Client: The target is the exclusion-determining protein from the Pseudomonas syringae group.

Target sequence: MLNDTTDALRDPAYFSPGEGYEFFQQNAGKYLGIDTRNGTILYVHRIRKGQVDVVALTMDDWTNCEVEGTNIFRLYTKYSDVPRLEIKTPWAERWYDTIGAMKHKQYSTPRPFSMYVAEHIEKLERDNNIHIPKVS

Starting minibinder: SRLRASILAALRELQRSGRNFLEDFRRFNREMQRIVREGLEEVGEEDEALREGLEAILRMLENEGGRAAGDPAAAFRFFNKLFSVIMDVLDRLQ

Modelled complex:
């Protein structure tokens, strides 16, 4: 389920995080991935059977991040209906340092990342019999 | 506990790994096996859940850790899989 959703959204030109820049928190049904080359971020949260949140971000879509303890990573977004993403991951401190540096860099994708993801969401909903609410 | 502290220390060392993740992972694999084996000798038999968790960690390290030490991508994927199991054990040790 999480793997099917994330695999469908992988593309070298849009979202292809390297090792150490993605993590599946399986017990919570959560995924976060950071593509440090394309400047894209993908969060997936399977809330329950048939209900999956998918949040696509570029550098202009978030304001700040934080680490709690060693292993909790939080990302604060500009989307009012998803103001905060949180995941427990061994890479929280690495991501904090890396994503802070990414804010100061220029990134581009062939088309806007949110448009790319939106185009794939309709297919994902049909193929997996799930509902993916639009993020605003 | 001393066991909890040892597990955390080994985790932290690997989490802070930089350029040489594969070598750091190989060291982590050896050290974590040592820590868990020593822990199993010290944990009482009445704490079945903790013993099962420690045994699960040891089995994963013994069965998969060697193959995962073959390349960095495999080592990252294995450690990501192992991390959740270790965190469950640490929660029981609180």
């Amino acid at each position: 389920m999480l793997n099917d959703t994330t695999d469908a959204l992988r593309d070298p030109a849009y979202f292809s995080p390297g090792e150490g820049y993605e993590f599946f928190q399986q017990n919570a049904g959560k995924y976060l991935g950071i593509d440090t080359r394309n400047g894209t971020i993908l969060y997936v949260h399977r809330i329950r059977k048939g209900q999956v949140d998918v949040v696509a971000l570029t550098m202009d879509d978030w304001t700040n991040c934080e680490v709690e303890g060693t292993n909790i990573f939080r990302l604060y977004t500009k989307y009012s209906d998803v103001p905060r993403l949180e995941i427990k991951t061994p890479w929280a401190e690495r991501w904090y340092d890396t994503i802070g540096a990414m804010k100061h860099k220029q990134y581009s994708t062939p088309r806007p990342f949110s448009m790319y993801v939106a185009e794939h969401i309709e297919k994902l909903e049909r193929d997996n019999n799930i509902h993916i609410p639009k993020v605003s | 506990s001393r066991l909890r502290a040892s597990i955390l220390a080994a985790l932290r060392e690997l989490q802070r790994s930089g350029r040489n993740f594969l070598e750091d992972f190989r060291r982590f694999n050896r050290e974590m096996q040592r820590i868990v084996r020593e822990g199993l000798e010290e944990v009482g038999e009445e704490d079945e859940a903790l013993r099962e968790g420690l045994e699960a960690i040891l089995r994963m390290l013994e069965n998969e850790g060697g193959r995962a030490a073959g390349d960095p991508a495999a080592a990252f994927r294995f450690f990501n899989k192992l991390f959740s199991v270790i965190m469950d054990v640490l929660d029981r040790l609180q």

Consultant: Every structure and binding verdict here is a prediction from modelling, with nothing measured.

Client: Would the F28R/S84D candidate bind less well than the starting design?

Consultant: Yes, far less well, the prediction says, and no reliable bound arrangement emerges. Neither F28 on binder helix 2 nor S84 on helix 4 consistently touches the target, so lost contacts don't explain it. The new charges may disturb the binder's own packing. The starting sequence remains the working design.

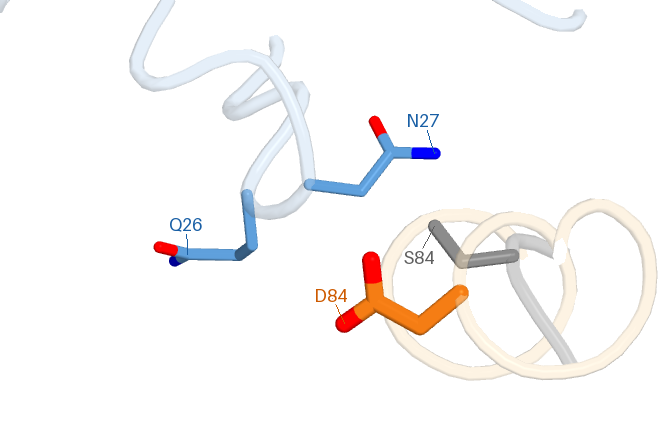
S84D near target Q26 and N27, with old side chains gray, new ones orange and target residues blue. Throughout, dashed lines are the polar contacts of just the one model drawn; the text counts only contacts that most of the models share.

Client: What's the binding verdict on R12H/R77Y/D88Q?

Consultant: Unfavorable: much weaker predicted binding. R12 on binder helix 1 rests against target T70 and forms a salt bridge with target E93. Histidine, shorter and mostly neutral, keeps only the T70 contact. On helix 4, Y77 gives up a faint touch on target E19, Q88 grazes target N27, and the unedited F76 loses E19. The missing salt bridge is a plausible cause, though it isn't isolated.

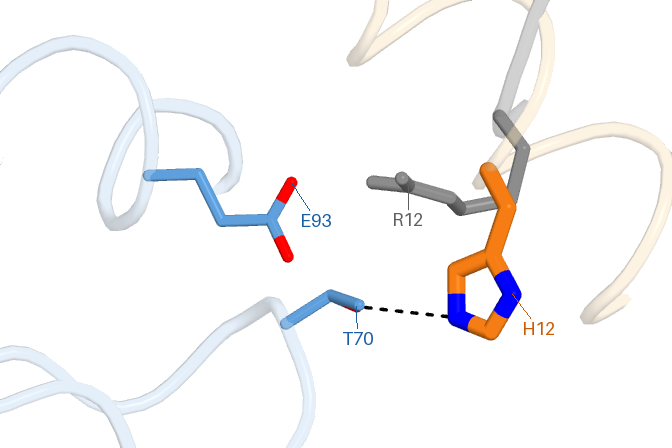
R12H beside target T70 and E93.

Client: I'm thinking about Q15P/A73Y/F83L. Worth it?

Consultant: Probably not; binding is predicted to fall sharply, with no convincing docking. Binder Q15 hydrogen-bonds to target N71 and the backbone of P90, and proline would remove those bonds while straining helix 1. On helix 4, tyrosine adds bulk where A73 meets target E19, and leucine removes the ring lying against target F23, N71, T89 and P90. Any of these could hurt.

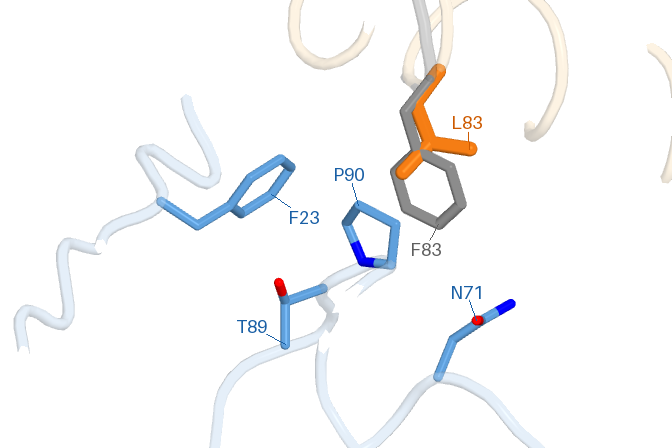
F83L overlaid on the working design's pose, with target F23, N71, T89 and P90.

Client: Quick sanity check on S17D/F21L/R77N: gain, loss, or wash?

Consultant: A large predicted loss, and the binder's placement becomes uncertain. S17, in a binder loop, hydrogen-bonds through its backbone to target R94, so aspartate could in principle keep that bond but might reshape the loop. F21 on helix 2 leans on target W91, whose broad ring may suit an aromatic partner better than leucine. R77 has little contact to lose.

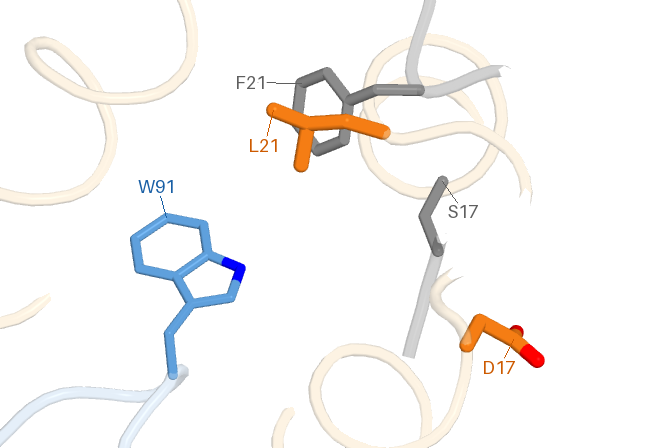
F21L and S17D, shown with target W91.

Client: How would you characterise the impact of A73S/F83Y on the bound state?

Consultant: Its predicted stability is essentially unaltered. Binder S73 sits against target E19 as alanine does. Y83 keeps target F23 and P90, loses T89, and gains a hydrogen bond to target N71, while binder Q15 loses its own bond to N71. That looks like one partner replacing another for no net benefit, so neither edit is kept.

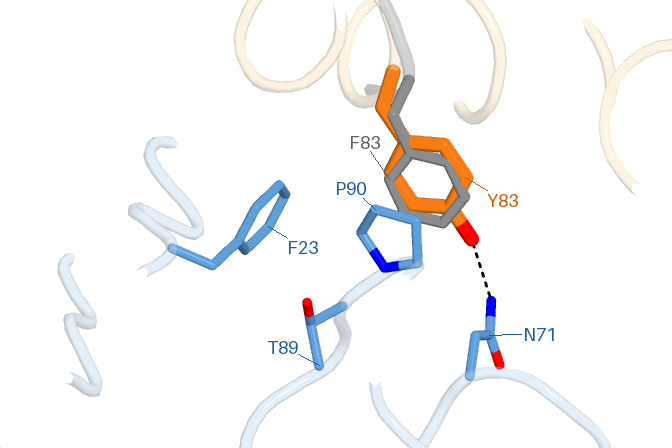
F83Y among target F23, N71, T89 and P90.

Client: Would R77K/N80M/F83W bind less well than the working design?

Consultant: Yes, much less well in the model, which finds no dependable complex. Binder N80, on helix 4, lies against target F23 and hydrogen-bonds to target W91, a bond methionine is poorly equipped to replace. Tryptophan may also be too large for the space F83 fills. R77K is a mild change at the margin.

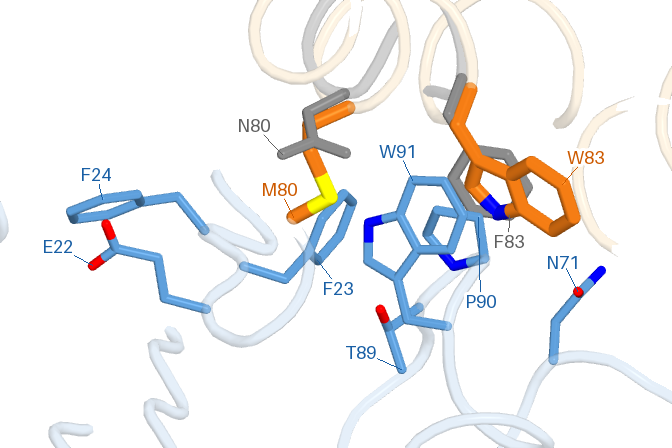
F83W and N80M overlaid on the working design's pose, with target F23, N71, P90 and W91.

Client: What's the binding verdict on Q15A/F83Y?

Consultant: Favorable: stronger predicted binding. Binder A15 gives up glutamine's hydrogen bonds but nestles against target P90 and W91. Y83 hydrogen-bonds to target N71 while keeping F23, T89 and P90, although binder A73 eases away from target E19. Since F83Y brings no gain in the candidate that retains Q15, I infer that alanine helps, perhaps by leaving N71 to the tyrosine. Both edits enter the working design.

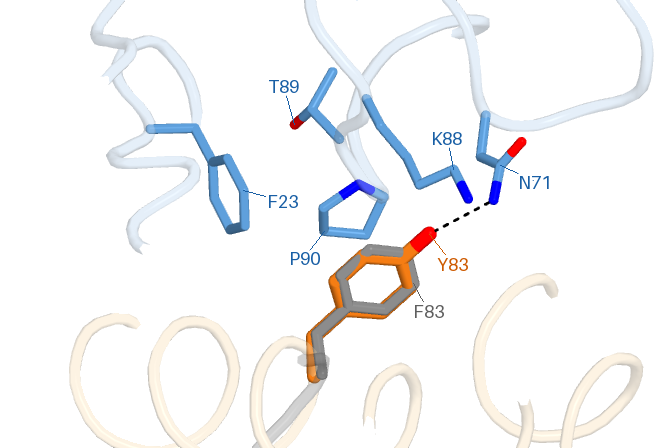
F83Y with target F23, N71, K88, T89 and P90.

Client: I'm considering A15Q/E48R/Y83F. Worth it?

Consultant: Probably not; binding is predicted to fall. Two of these edits restore the starting residues and their contacts: binder Q15 bonds to target N71 and the P90 backbone but leaves W91, and F83 has no hydroxyl for N71. Position 48, on helix 3, makes no lasting target contact with either charge. This supports the A15 and Y83 pairing, and suggests that a polar side chain's hydrogen bonds need not outweigh a close nonpolar fit.

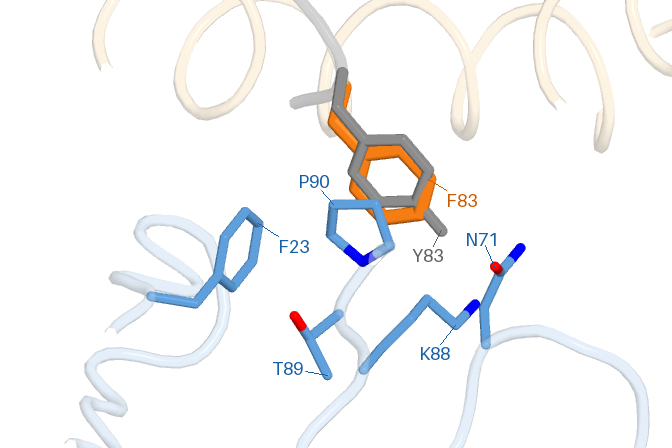
Y83F with target F23, N71, K88, T89 and P90.

Client: Quick check on A15L/F79I/N80D: gain, loss, or wash?

Consultant: A heavy predicted loss, without a trustworthy binding geometry. Binder A15 and F79, the latter on helix 4, both press against target P90 and W91. Leucine may crowd that spot, while isoleucine removes a flat ring. Aspartate at 80 keeps asparagine's size but puts a charge beside target F23 and W91, where shedding water would be costly.

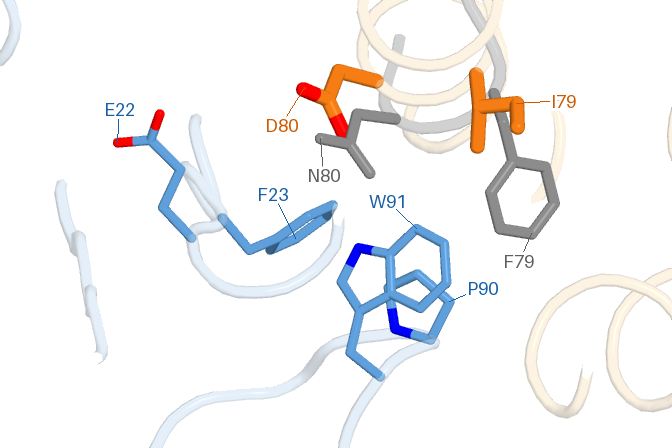
N80D and F79I overlaid on the working design's pose, with target E22, F23, P90 and W91.

Client: How does A73Y/F79M affect the bound state?

Consultant: It is predicted to be strongly destabilised, with no clear docking position. Methionine is hydrophobic, but its flexible chain may cover target P90 and W91 less well than binder F79 does. A73 only brushes target E19, and tyrosine may not fit there. Both candidates containing A73Y fare badly, so I can't blame position 79 alone.

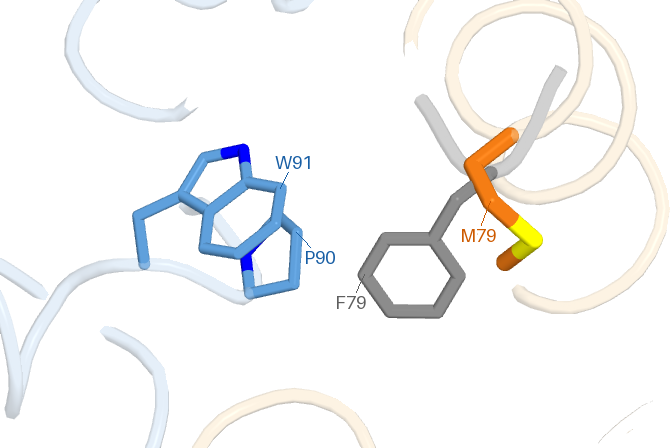
F79M overlaid on the working design's pose, with target P90 and W91.

Client: Would R16E/F76Q/S84V bind less well than the working design?

Consultant: Yes, far less well by prediction, and the complex is poorly defined. Binder F76, on helix 4, spans target E19, G20 and W91, and glutamine removes that aromatic surface. R16 on helix 1 just reaches target E93, so glutamate could bring like charges together. S84 only skims target F23 and F24. I suspect the lost ring, though the other edits may contribute.

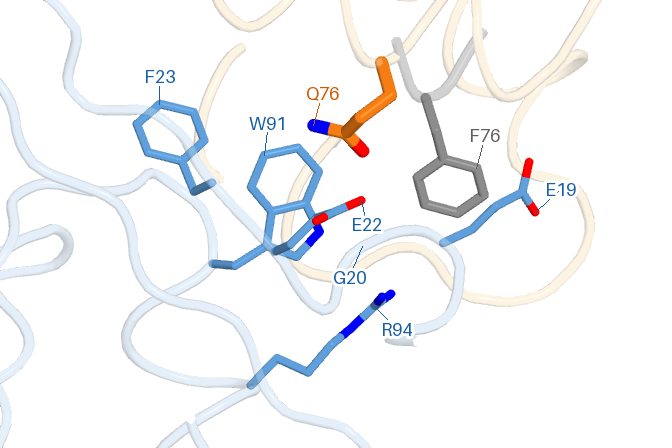
F76Q with target E19, G20, W91 and R94.

Client: What's the verdict on N80L/Y83L?

Consultant: Unfavorable: much weaker predicted binding, with no credible placement. Leucine can supply neither binder N80's hydrogen bond to target W91 nor Y83's to target N71, and it lacks the ring that covers target F23, T89 and P90. Hydrophobicity alone seems insufficient for this stretch of helix 4.

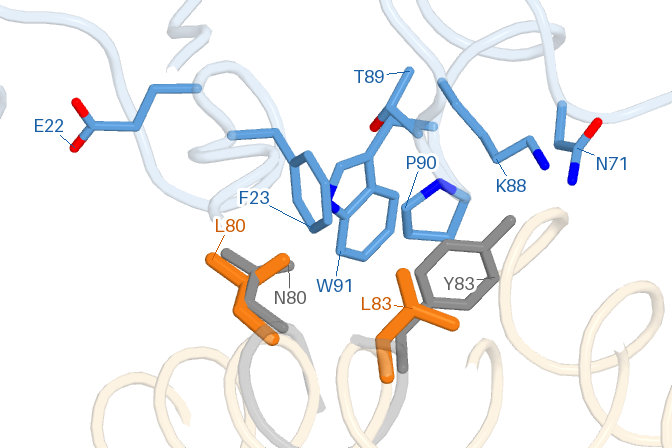
Y83L and N80L overlaid on the working design's pose, with target F23, N71, T89, P90 and W91.

Client: I'm thinking about R16F/A73V/N80F. Worth it?

Consultant: Probably not; a steep fall in binding is predicted, and the model cannot place the binder with confidence. Positions 16 and 73 have only glancing contacts, with target E93 and E19 respectively. N80 is more central, and phenylalanine would remove its hydrogen bond while wedging a ring between target F23 and W91. Aromatic neighbours don't necessarily leave room for another aromatic.

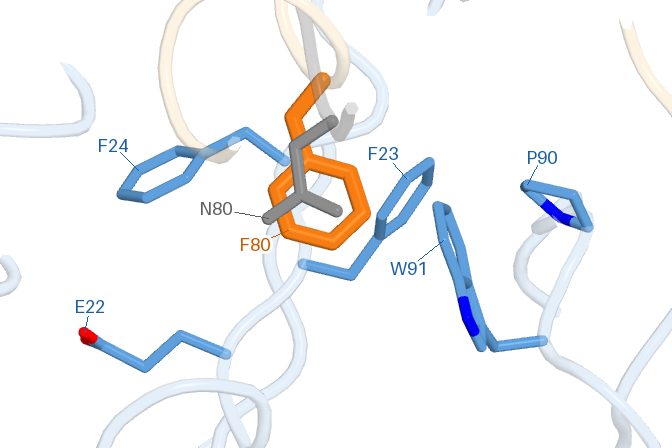
N80F with target F23, F24, P90 and W91.

Client: Sanity check on Y83V/M87S: gain, loss, or wash?

Consultant: A large predicted loss, with the bound arrangement unresolved. Valine is probably too short to cover target F23, T89 and P90 as binder Y83 does, and its side chain cannot hydrogen-bond to target N71. M87, one helical turn along, only grazes N71, so shrinking both may leave a hollow.

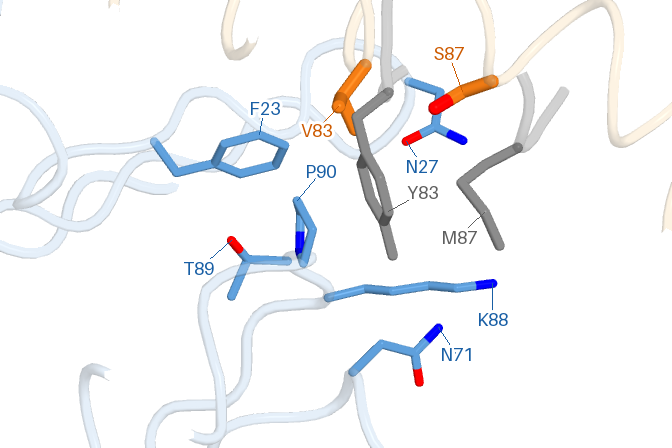
Y83V and M87S with target F23, N27, N71, T89 and P90.

Client: How would you characterise the impact of R12Y/A15M/A73R on the bound state?

Consultant: The model has it greatly destabilised. Binder Y12 keeps target T70 but loses the salt bridge to E93. M15 touches target T70 and P90, giving up alanine's contact with W91. There are additions too: R73 forms a salt bridge with target E19, and binder F76 reaches target R94. These apparently cannot offset the changes on helix 1.

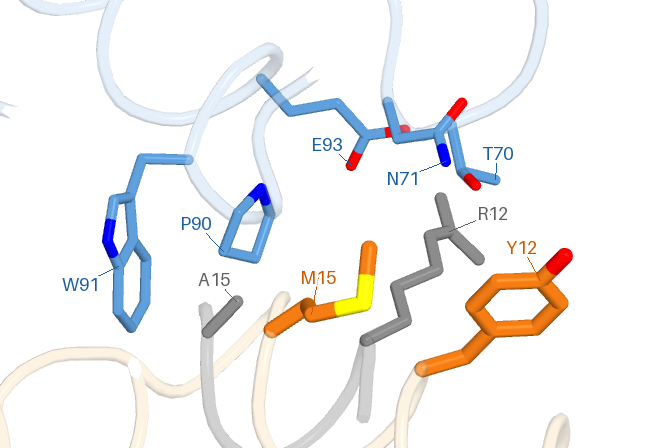
A15M and R12Y with target T70, N71, P90, W91 and E93.

Client: Would R12H/N80T bind less well than the working design?

Consultant: Yes, predicted binding is far weaker. Binder H12 retains target T70 without the E93 salt bridge, and T80 retains target F23 without the W91 hydrogen bond. Binder A15 and F21 also lose W91, and S17 loses its backbone bond to target R94, while D88 settles against target N27. The grip around W91 seems to loosen as a whole, though either edit could be responsible.

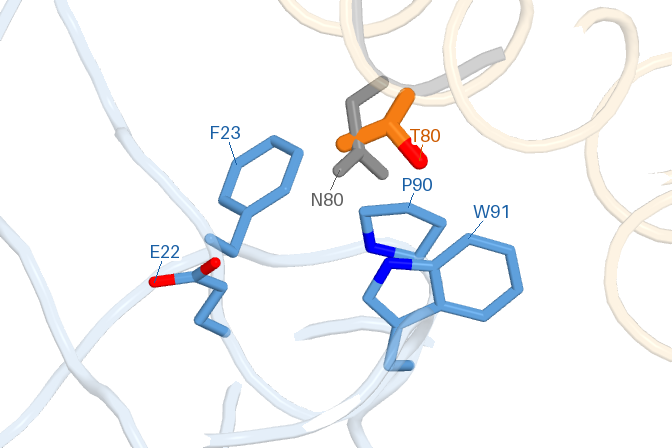
N80T with target E22, F23, P90 and W91.

Client: What's the binding verdict on A73S/F76Y/D88N?

Consultant: Favorable: binding is predicted to strengthen. Binder S73 turns a faint contact with target E19 into a hydrogen bond, its small hydroxyl suiting the carboxylate. Y76 preserves the ring contacts with target E19, G20 and W91, and N88 drops a charge while still only brushing target N27. The new bond is the most visible change, but A73S/F83Y makes no such bond and gains nothing, so context probably matters. All three edits join the working design, with the credit undivided.

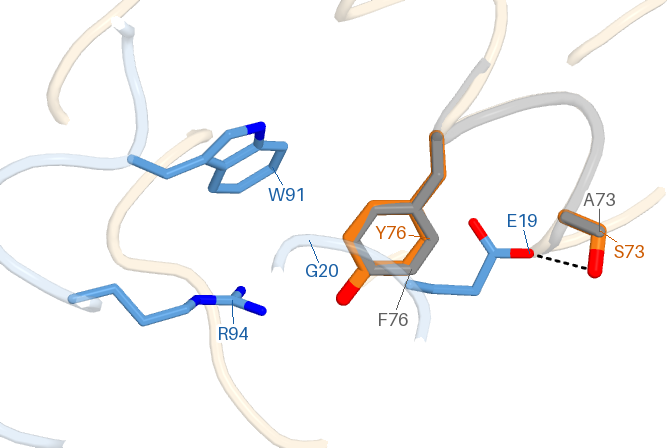
F76Y and A73S with target E19, G20, W91 and R94.

Client: I'm considering R16E/F21M/Y76F. Worth it?

Consultant: Probably not; binding is predicted to drop sharply, and the binder sits differently. F76 leaves target E19, G20 and W91 for target Y21, R94 and W95. Binder M21 touches target W91 and R94, and E16 grazes target T70 instead of E93. Phenylalanine at 76 fits the usual orientation in earlier designs, so charge reversal at 16 or ring loss at 21 seems a likelier cause.

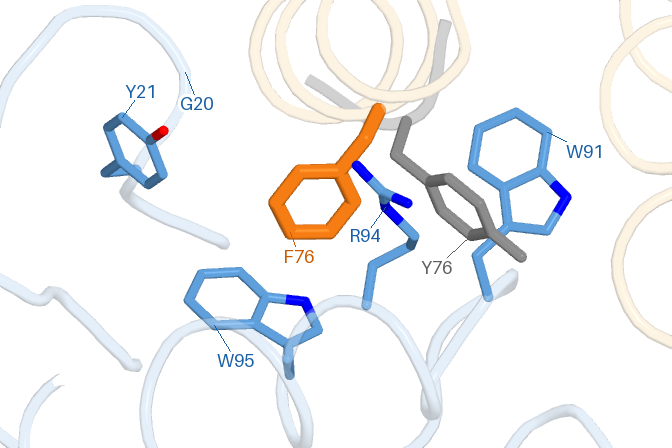
Y76F with the old binder overlaid on the new pose, showing target G20, Y21, W91, R94 and W95.

Client: Quick check on F79W/Y83H: gain, loss, or wash?

Consultant: A large predicted loss, and no well-supported complex. Both binder positions stay aromatic, but tryptophan may overfill F79's place against target P90 and W91. Histidine is smaller and more polar than Y83, and may fail to reach target N71 while covering F23, T89 and P90. Ring size and shape appear to matter.

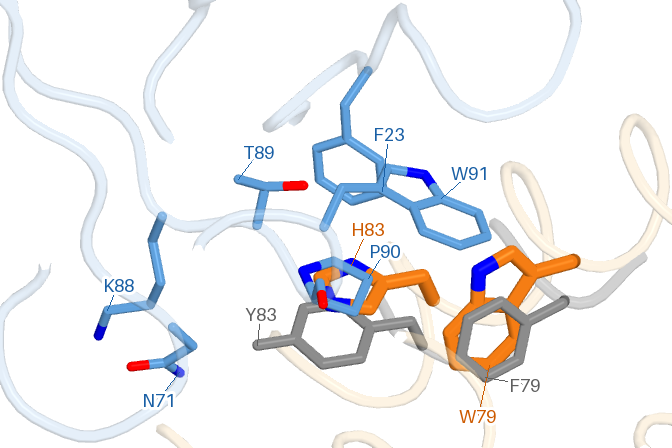
Y83H and F79W with target F23, N71, T89, P90 and W91.

Client: Which design comes out best overall?

Consultant: The one carrying Q15A/A73S/F76Y/F83Y/D88N. It is predicted to bind far better than the start, and its interface is modelled with confidence.

Final sequence: SRLRASILAALRELARSGRNFLEDFRRFNREMQRIVREGLEEVGEEDEALREGLEAILRMLENEGGRAAGDPSAAYRFFNKLYSVIMNVLDRLQ

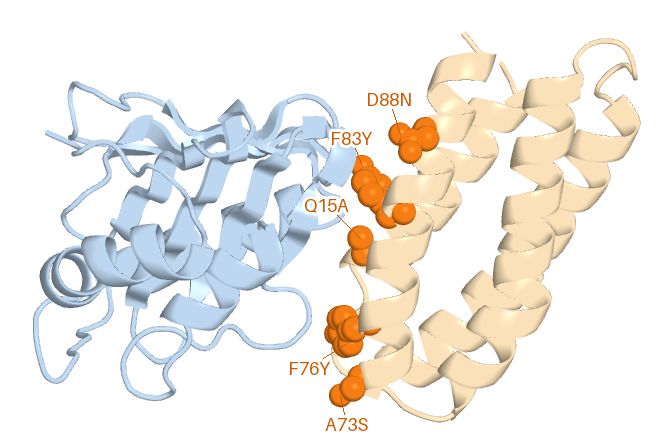
The whole final complex, with the target pale blue, the binder pale orange and side chains that differ from the start as orange spheres.

Client: So what does this target want from a binder?

Consultant: The predictions favor a close fit around target P90, W91 and F23, supplied by a small alanine at binder position 15, phenylalanines at 21 and 79, and tyrosine or phenylalanine at 76. They favor tyrosine at 83, paired with A15 and bonding to target N71, and asparagine at 80, bonding to W91. Around that core, they favor binder R12 paired with target E93, a loop that offers S17's backbone to target R94, and a small hydrogen-bond donor at 73 for target E19.

They disfavor bulk at 15, replacing R12 or N80, acid at 16, and exchanging the interface rings for aliphatic or differently sized side chains. Because the edits come in groups, these preferences are inferred from combinations, and no single edit's effect is established.